The binder covers a patch of target surface where a loop following a helix lies beside a second helix bearing charged and aromatic side chains. The target is an AlpA family phage regulatory protein from Stenotrophomonas, possibly just one domain of it, and the binder is a nanobody, numbered sequentially rather than by an antibody scheme. All structures and effects come from computational prediction, and none has been checked by experiment.

Target: MGAAENIPEILLKLEQVEAQTGMKKSYIYREMEKGTFPPRHKVGGGTRWYQSDVQRWIHARRRAPMWTPENAVQVAANCDGSGS

Starting nanobody: QVQLVESGGGLVQAGGSLRLSCAASGRTSSIKAMAWFRQAPGKEREFVAAVNWKGSTRYADSVKGRFTISRDNAKNTVFLQMNSLKPEDTAVYYCAASRRDYIMALRGFYDYWGQGTQVTVSS

The two are predicted to dock like this:
Amino acid sequence: MGAAENIPEILLKLEQVEAQTGMKKSYIYREMEKGTFPPRHKVGGGTRWYQSDVQRWIHARRRAPMWTPENAVQVAANCDGSGS
Amino acid sequence: QVQLVESGGGLVQAGGSLRLSCAASGRTSSIKAMAWFRQAPGKEREFVAAVNWKGSTRYADSVKGRFTISRDNAKNTVFLQMNSLKPEDTAVYYCAASRRDYIMALRGFYDYWGQGTQVTVSS
């Protein structure tokens, strides 16, 4: 039981997604089409991403070996954690 | 508070077929999407197919045309019909479920996982 259940969701504009992930628009949109980046949502007059989705995506990348050509398998089943 | 139980795995000859089932129990009203992943020895767990509660699907390129995913929404059960099986399909197949209705090909976006069922395709 963690504080994560009570953290309000934040809606991010593309510029904020780029800032948090370090990825550019073209990469983000390409990965969304492949199902490997969380989808955007239309909110009011603009496109937004849920911060919880973007942070989950970032977290999943931290667990992958950044340099090894054969990725270590596996972590996904164990990565649905709190933000600890 | 959701349990996933896979069944239907086994040994089959190349060119054959198997049908996997995954039954969800517990607080299943929160489940919006269900998926299959697989993991061969020495390889990373990879996405196979997913379906959401509205019937949208996604398939890995390696299984398109051979595998069909379906869901019985009333019973929170997902099926994977695997036809034209090849030796490279040999793996432990895992059922996964998400509380989000959009379909991700990344294992990190699935909230619940089964223990897996072995599929072995012999030549």
């Amino acid at each position: 039981m963690g504080a994560a259940e009570n953290i309000p969701e934040i809606l991010l504009k593309l510029e904020q997604v780029e800032a948090q992930t370090g990825m550019k628009k073209s990469y983000i949109y390409r990965e969304m089409e492949k199902g490997t980046f969380p989808p955007r949502h239309k909110v009011g007059g603009g496109t937004r991403w849920y911060q919880s989705d973007v942070q989950r995506w970032i977290h999943a990348r931290r667990r992958a070996p950044m340099w090894t050509p054969e990725n270590a398998v596996q972590v996904a089943a164990n990565c649905d954690g709190s933000g600890s | 508070q959701v349990q996933l139980v896979e069944s239907g795995g086994g040994l089959v000859q190349a060119g054959g077929s198997l049908r996997l089932s995954c039954a969800a129990s517990g607080r299943t009203s929160s489940i919006k999407a269900m998926a299959w992943f697989r993991q061969a020895p020495g390889k990373e767990r990879e996405f196979v197919a997913a379906v959401n509660w509205k019937g949208s699907t996604r398939y890995a390129d390696s299984v398109k045309g051979r595998f069909t995913i379906s869901r019985d929404n009333a019973k929170n059960t997902v099926f994977l019909q695997m036809n034209s099986l090849k030796p490279e399909d040999t793996a432990v197949y895992y059922c996964a479920a998400s509380r989000r209705d959009y379909i991700m090909a990344l294992r990190g976006f699935y909230d619940y996982w089964g223990q897996g069922t072995q599929v072995t395709v012999s030549s």

Each candidate modifies the current lead, initially this nanobody, and is compared with it. Changes always refer to binder residues.

## Candidate 1

What does p.Tyr102Ser/p.Arg107Asn do? In the binder's CDR3 loop, Tyr102 rests on target Pro39 and hydrogen-bonds to Asp53, while Arg107 has no steady partner.

Prediction: Binding is weaker, and the model finds no reliable pose. Serine probably cannot match tyrosine's reach, though the second change may contribute.

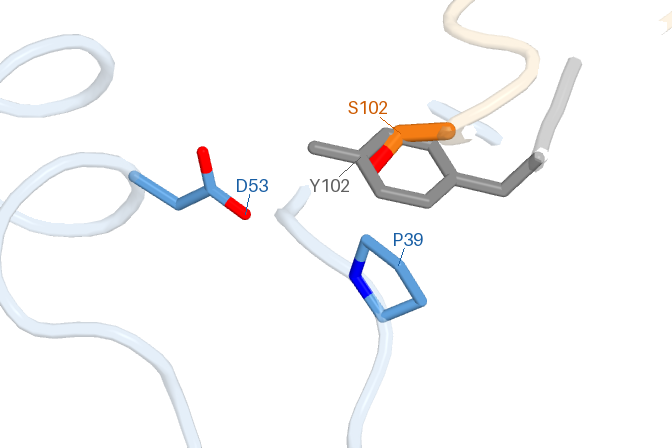
p.Tyr102Ser near target Pro39 and Asp53, with the old side chain gray, the new one orange and target residues blue. Each close-up shows one of several predicted models, with close polar atoms joined by dashes; the description keeps to bonds found in a majority of the models.

## Candidate 2

How does p.Arg100Asp/p.Tyr110Arg fare? In CDR3, Arg100 forms a salt bridge with target Asp53 but lies near the like-charged Arg56. Tyr110 makes no lasting contact.

Prediction: The pair is strongly disfavored, leaving the binder's placement uncertain. Aspartate would face another negative charge in target Asp53, a plausible cause.

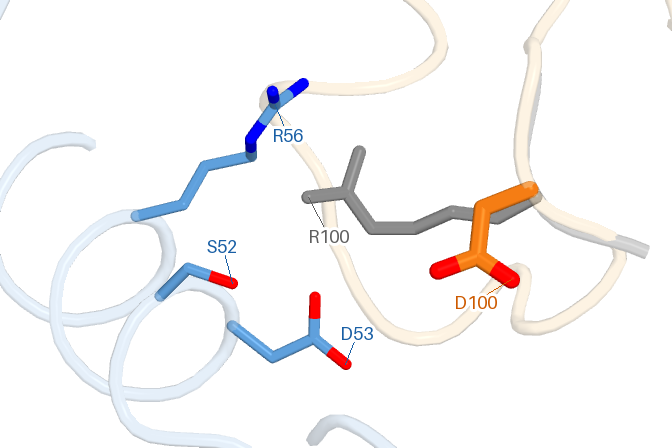
p.Arg100Asp overlaid on the earlier pose, with target Asp53 and Arg56.

## Candidate 3

What follows from p.Arg58Gly/p.Arg107Leu? Arg58, in CDR2, hydrogen-bonds to the backbone of target Glu33 and Lys34. Binder Arg107 has no fixed contact.

Prediction: This candidate is less likely to bind, and its pose is unresolved. Glycine has no side chain to donate those bonds, which may explain the loss.

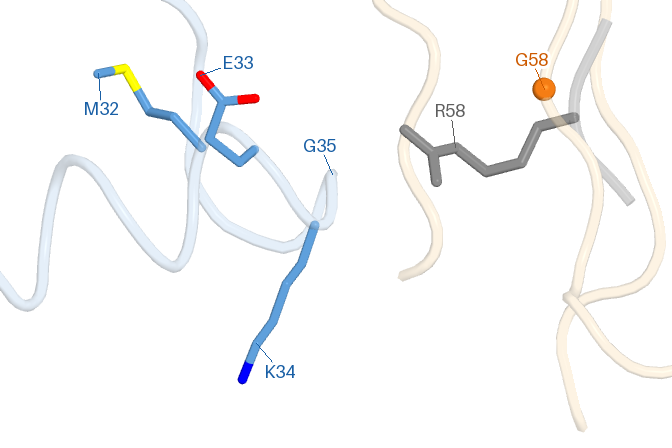
p.Arg58Gly beside target Glu33 and Lys34.

## Candidate 4

Neither Arg107 nor Tyr110 touches the target consistently. What is the effect of p.Arg107Glu/p.Tyr110Val?

Prediction: It is deleterious, with no dependable pose. The contacts do not explain why; tyrosine might support the shape of CDR3.

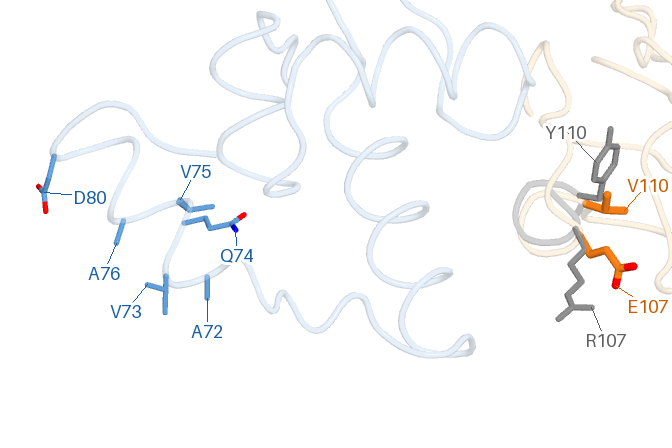
p.Arg107Glu/p.Tyr110Val with target Ala72 to Ala76 and Asp80.

## Candidate 5

What happens with p.Tyr110Leu/p.Asp111Leu? In CDR3, Tyr110 lacks a steady partner, while Asp111 forms a salt bridge with target Arg56.

Prediction: Binding is much weaker, and no clear complex emerges. Leucine cannot balance arginine's charge, so the missing bridge is a likely contributor.

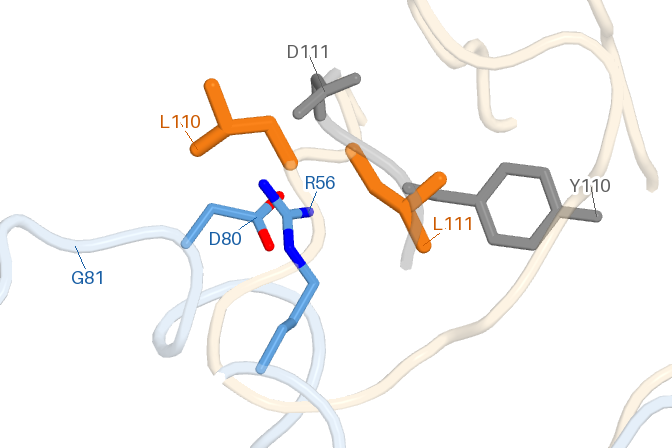
p.Tyr110Leu/p.Asp111Leu overlaid on the earlier pose, with target Arg56.

## Candidate 6

How does the model treat p.Arg100Lys/p.Ala105Leu? Arg100 pairs with target Asp53, close to Arg56. Ala105, also in CDR3, makes a backbone-to-backbone hydrogen bond with target Gly35.

Prediction: The interface improves, and this becomes the current lead. In a shifted pose, Leu105 keeps the bond and also lies against Gly35. Lys100 only grazes Asp53, and binder Phe109 loses contact with that residue. Added packing or less repulsion from target Arg56 could be responsible, but the two changes cannot be separated.

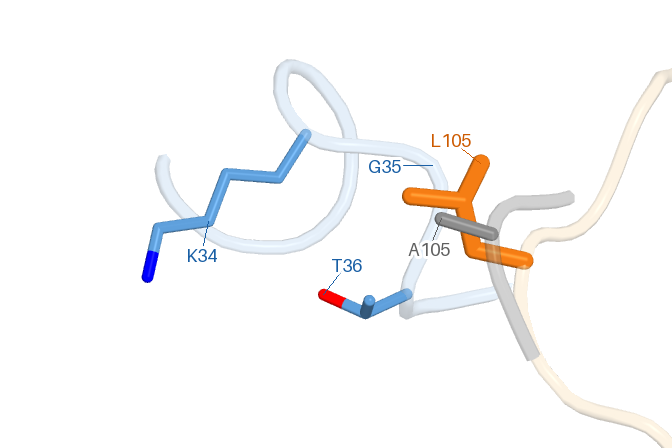
p.Ala105Leu beside target Lys34, Gly35 and Thr36.

## Candidate 7

What does p.Arg58Asn do alone, given that Arg58 bonds to the backbone of target Glu33 and Lys34?

Prediction: The calculation disfavors it. The pose moves, and Asn58 finds no stable partner. Asparagine can donate hydrogen bonds but is probably too short here, and it lacks the positive charge that suits backbone carbonyls at a helix end.

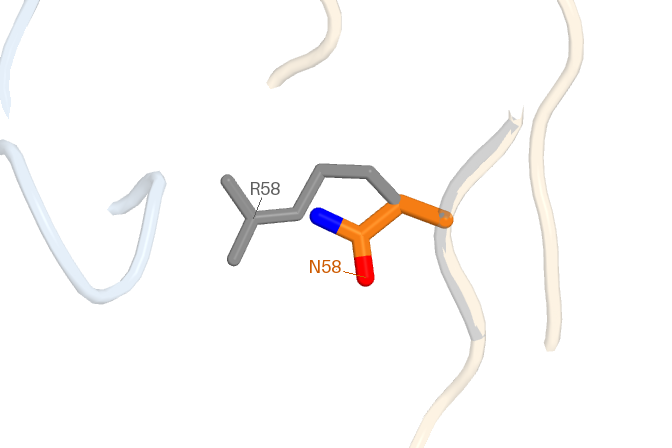
p.Arg58Asn with the old binder overlaid on the new pose, and no target residue near enough to draw.

## Candidate 8

What comes of p.Arg58Tyr/p.Phe109Tyr? Arg58 bonds to the target backbone at Glu33 and Lys34, while Phe109, in CDR3, nestles against target Pro38, Arg56 and Trp57.

Prediction: The interface deteriorates sharply, and no pose is trustworthy. Arginine's bonds are presumably lost, and the added hydroxyl at 109 may fit poorly against proline and tryptophan.

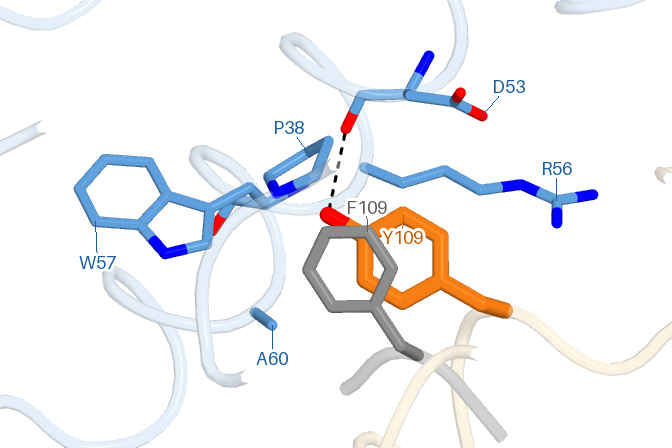
p.Phe109Tyr among target Pro38, Arg56 and Trp57.

## Candidate 9

How does p.Leu106Met/p.Gly108Lys compare? In CDR3, Leu106 leans on target Thr36, and Gly108's backbone hydrogen-bonds to target Arg56.

Prediction: Binding is weaker. Both interactions survive in a shifted pose, with Met106 also reaching target Trp57 and Ala60, and Lys108 touching Ala60. These extra contacts do not account for the decline; a positive charge near Arg56 might.

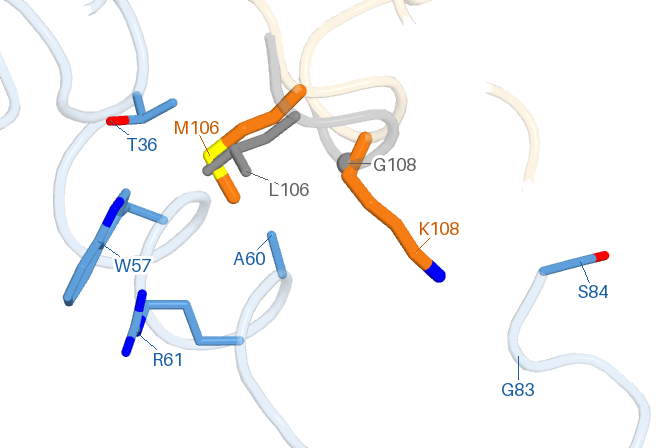
p.Leu106Met/p.Gly108Lys with target Thr36, Trp57 and Ala60.

## Candidate 10

What results from p.Arg58Glu/p.Leu105Glu? Arg58 bonds to the backbone of target Glu33 and Lys34, and Leu105 both bonds to and covers target Gly35.

Prediction: The binder is far less likely to bind and has no settled position. Two negative charges probably sit badly near backbone carbonyls and Glu33.

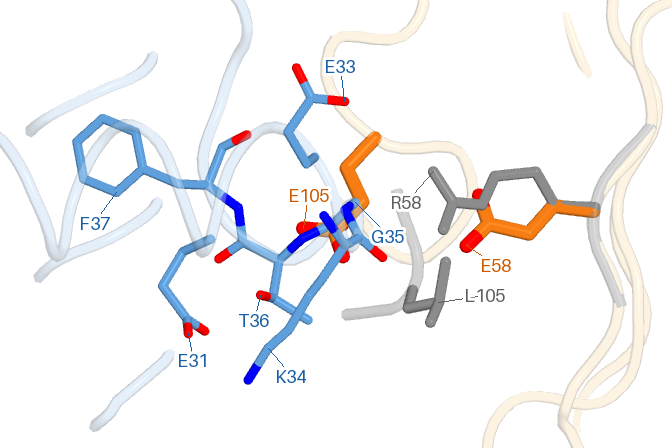
p.Arg58Glu/p.Leu105Glu overlaid on the earlier pose, with target Glu33 to Gly35.

## Candidate 11

Phe109 contacts target Pro38, Arg56 and Trp57, and Tyr110 now brushes Arg56. What does p.Phe109Met/p.Tyr110Lys bring?

Prediction: It is highly deleterious, with the docking left uncertain. Methionine lacks the flat ring that seems to suit this site, and Arg56 could repel lysine.

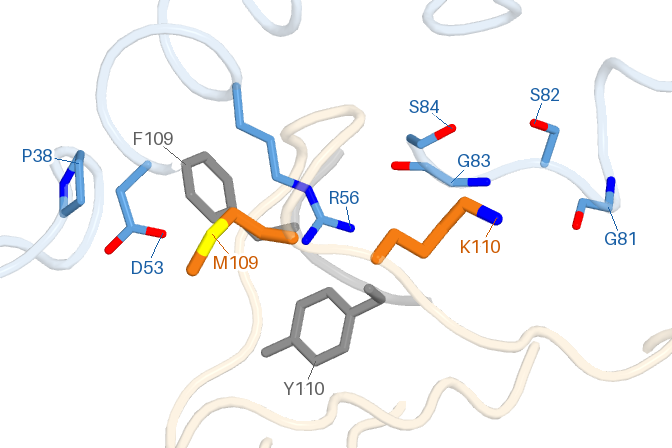
p.Phe109Met/p.Tyr110Lys overlaid on the earlier pose, with target Pro38, Asp53 and Arg56.

## Candidate 12

How does p.Met104Gln/p.Arg107His turn out? Met104, in CDR3, lies along target Gly35, Thr36, Phe37 and Pro38. In the current lead, Arg107 touches target Met66.

Prediction: Binding is much weaker, without a convincing pose. Glutamine is close to methionine in size, but its polar amide may be unwelcome against phenylalanine and proline.

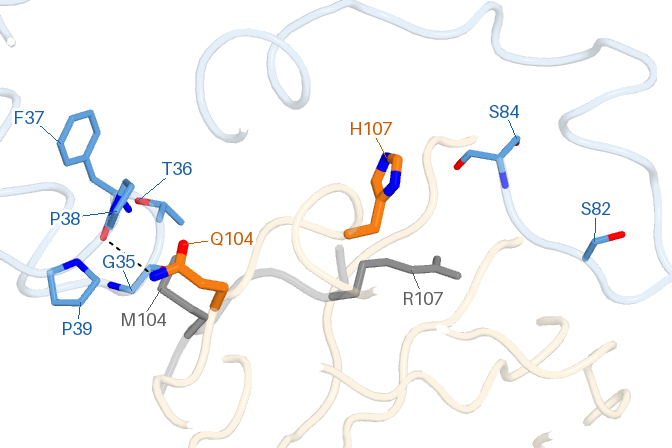
p.Met104Gln/p.Arg107His with target Gly35 to Pro39.

## Candidate 13

What about p.Leu105Gln/p.Phe109Tyr? Leu105 rests on target Gly35 and bonds to its backbone, while Phe109 meets target Pro38, Arg56 and Trp57.

Prediction: The calculation strongly disfavors the pair and cannot place it reliably. Glutamine could keep a backbone bond, so suspicion falls more on Tyr109, shared with candidate 8.

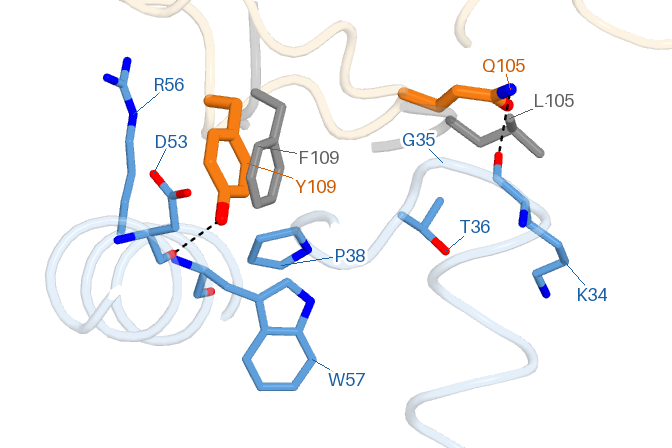
p.Leu105Gln/p.Phe109Tyr with target Gly35, Pro38, Arg56 and Trp57.

## Candidate 14

Where does p.Phe109Tyr/p.Tyr110Gln lead? Phe109 sits against target Pro38, Arg56 and Trp57, while Tyr110 only skims Arg56.

Prediction: The interface deteriorates greatly, and its geometry is undetermined. Tyr109 again accompanies a large loss, suggesting little tolerance for a hydroxyl, although it is never tested alone.

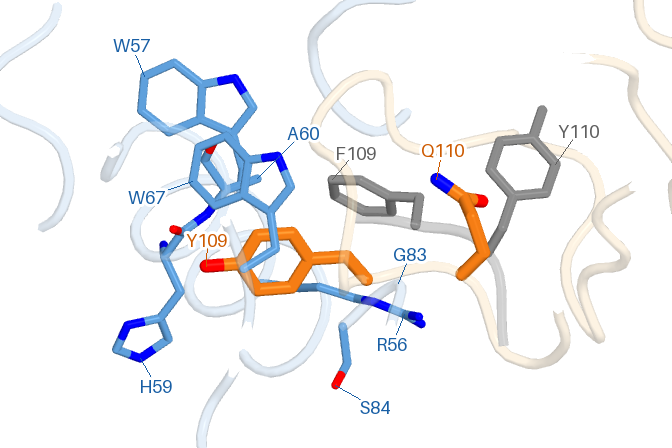
p.Phe109Tyr/p.Tyr110Gln overlaid on the earlier pose, with target Arg56, Trp57 and Ala60.

## Candidate 15

Gly108 hydrogen-bonds through its backbone to target Arg56. What does p.Gly108Ala do?

Prediction: The change is beneficial and carries forward into the current lead. The bond persists as the pose adjusts, binder Leu105 gains contact with target Thr36, and binder Phe109 regains target Asp53. A methyl group may restrain the loop without lysine's bulk or charge.

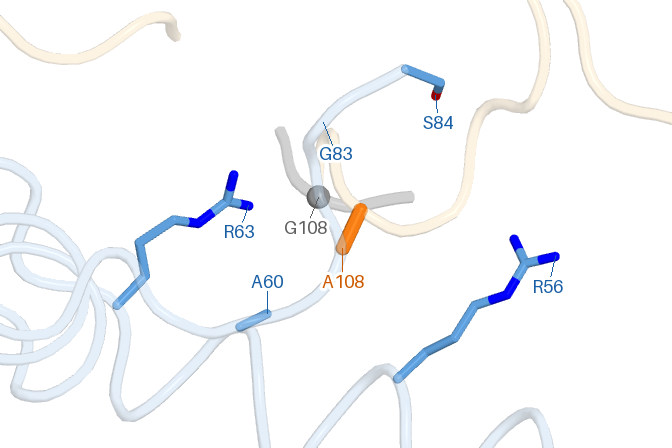
p.Gly108Ala near target Arg56 and Ala60.

## Candidate 16

What is expected of p.Lys100Gly/p.Leu106Asn? Lys100 now forms a salt bridge with target Asp53, and Leu106 contacts target Thr36.

Prediction: Binding is far weaker, with no well-defined pose. Removing the charge partner and making a nonpolar contact polar could both be costly.

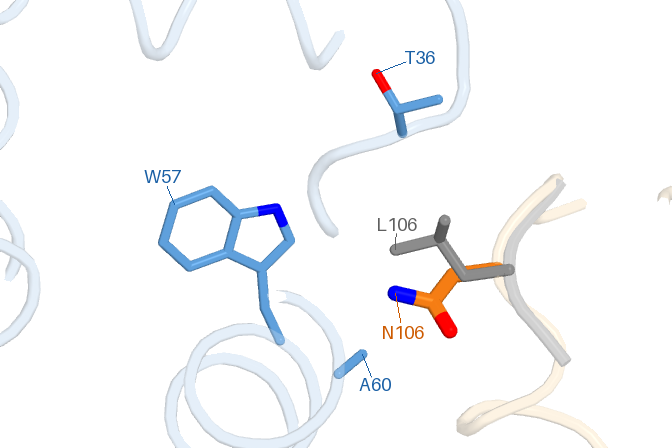
p.Leu106Asn overlaid on the earlier pose, with target Thr36, Trp57 and Ala60.

## Candidate 17

How does p.Leu105Ala/p.Arg107Glu perform? Leu105 bonds to target Gly35 and covers Gly35 and Thr36. Arg107 has no persistent contact here.

Prediction: The pair is roughly neutral and is not kept. Ala105 retains its bond and contact with Gly35, Glu107 finds no partner, and binder residues 104 and 105 lose Thr36. Leucine's bulk thus appears dispensable.

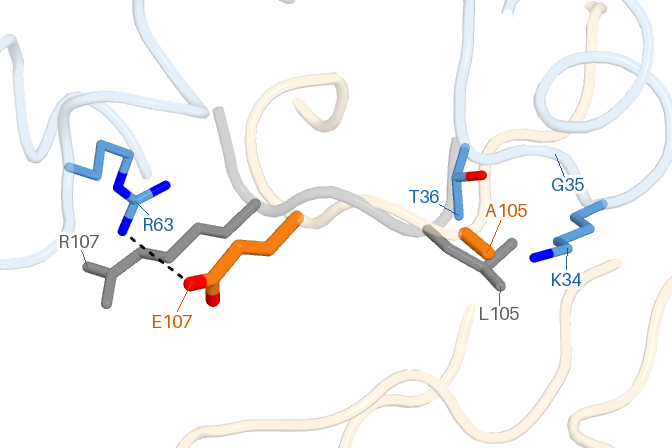
p.Leu105Ala/p.Arg107Glu with target Gly35, Thr36 and Arg63.

## Candidate 18

What does p.Trp53Arg/p.Leu105Ala yield? Binder Trp53, in CDR2, has no steady target contact. Leu105 bonds to target Gly35 and touches Gly35 and Thr36.

Prediction: This candidate is more likely to bind and becomes the current lead. Arg53 has no steady contact either, and Ala105 keeps just the backbone bond. Elsewhere, binder Arg58 settles against target Gly35, Tyr102 bonds to target His41 and presses on Asp53, and Met104 loses target Thr36. Comparison with candidate 17 hints at an indirect benefit from Arg53, but does not isolate it.

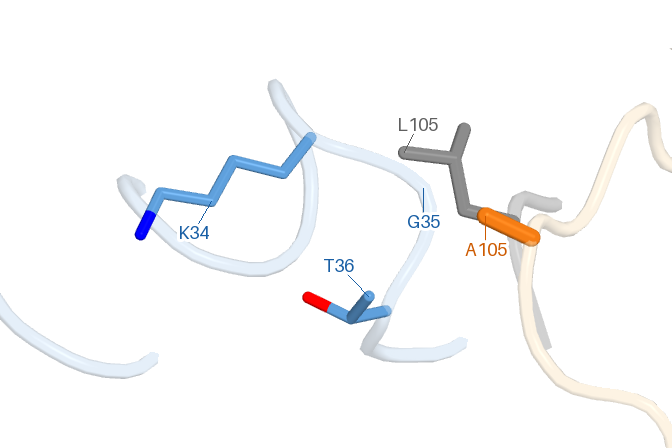
p.Leu105Ala beside target Lys34, Gly35 and Thr36.

## Candidate 19

Leu106 lies on target Thr36, and Tyr110 lightly touches target Arg56. What follows from p.Leu106Val/p.Tyr110Ser?

Prediction: The pair is strongly deleterious, and the model offers no credible pose. Valine may fall short of Thr36, while serine could leave the loop less supported.

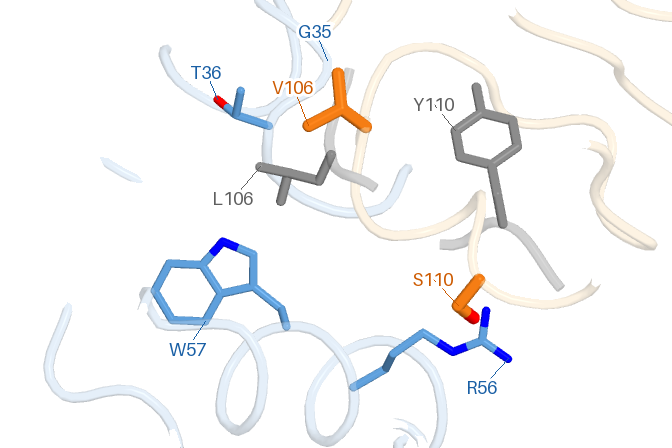
p.Leu106Val/p.Tyr110Ser overlaid on the earlier pose, with target Thr36 and Arg56.

## The resulting design

Candidate 18 is the best overall, differing from the start by p.Trp53Arg/p.Arg100Lys/p.Gly108Ala. Its interface is modelled with confidence, and its predicted binding is much stronger than the starting nanobody's.

Final nanobody: QVQLVESGGGLVQAGGSLRLSCAASGRTSSIKAMAWFRQAPGKEREFVAAVNRKGSTRYADSVKGRFTISRDNAKNTVFLQMNSLKPEDTAVYYCAASRKDYIMALRAFYDYWGQGTQVTVSS

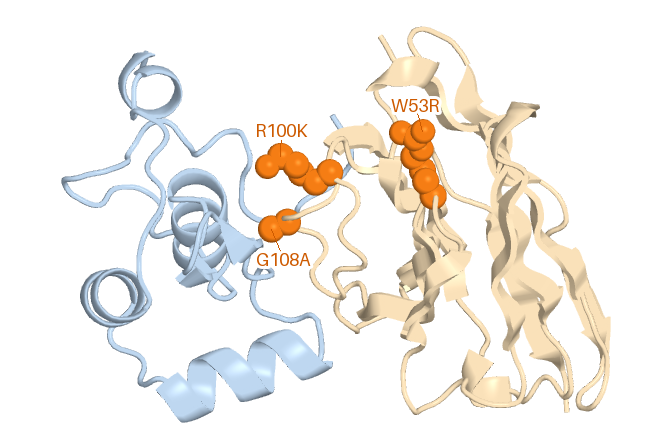
The final complex, with the target pale blue, the binder pale orange and side chains differing from the start as orange spheres.

## What does this target want?

Along the target's Glu33 to Pro39 stretch, the predictions favor a long hydrogen-bond donor, binder Arg58, and nonpolar cover from Met104 on Phe37 and Pro38 and from Leu106 on Thr36. Binder position 105 bonds to Gly35 through its backbone, and alanine suffices.

At the target's Asp53 and Arg56, they favor complementary charges from binder Lys100 and Asp111. Binder Tyr102 supplies a ring against Pro39 and a hydroxyl for His41 and Asp53, while Phe109 sets an unsubstituted ring among Pro38, Arg56 and Trp57. A small alanine suits binder position 108.

The calculations argue against replacing binder Arg58, removing either salt bridge, or adding polarity at 104, 106 or 109. Every candidate that replaces binder Tyr110 is also disfavored, despite its scant contact. Most of this evidence comes from paired changes, so only the preferences at 58 and 108 rest on single substitutions.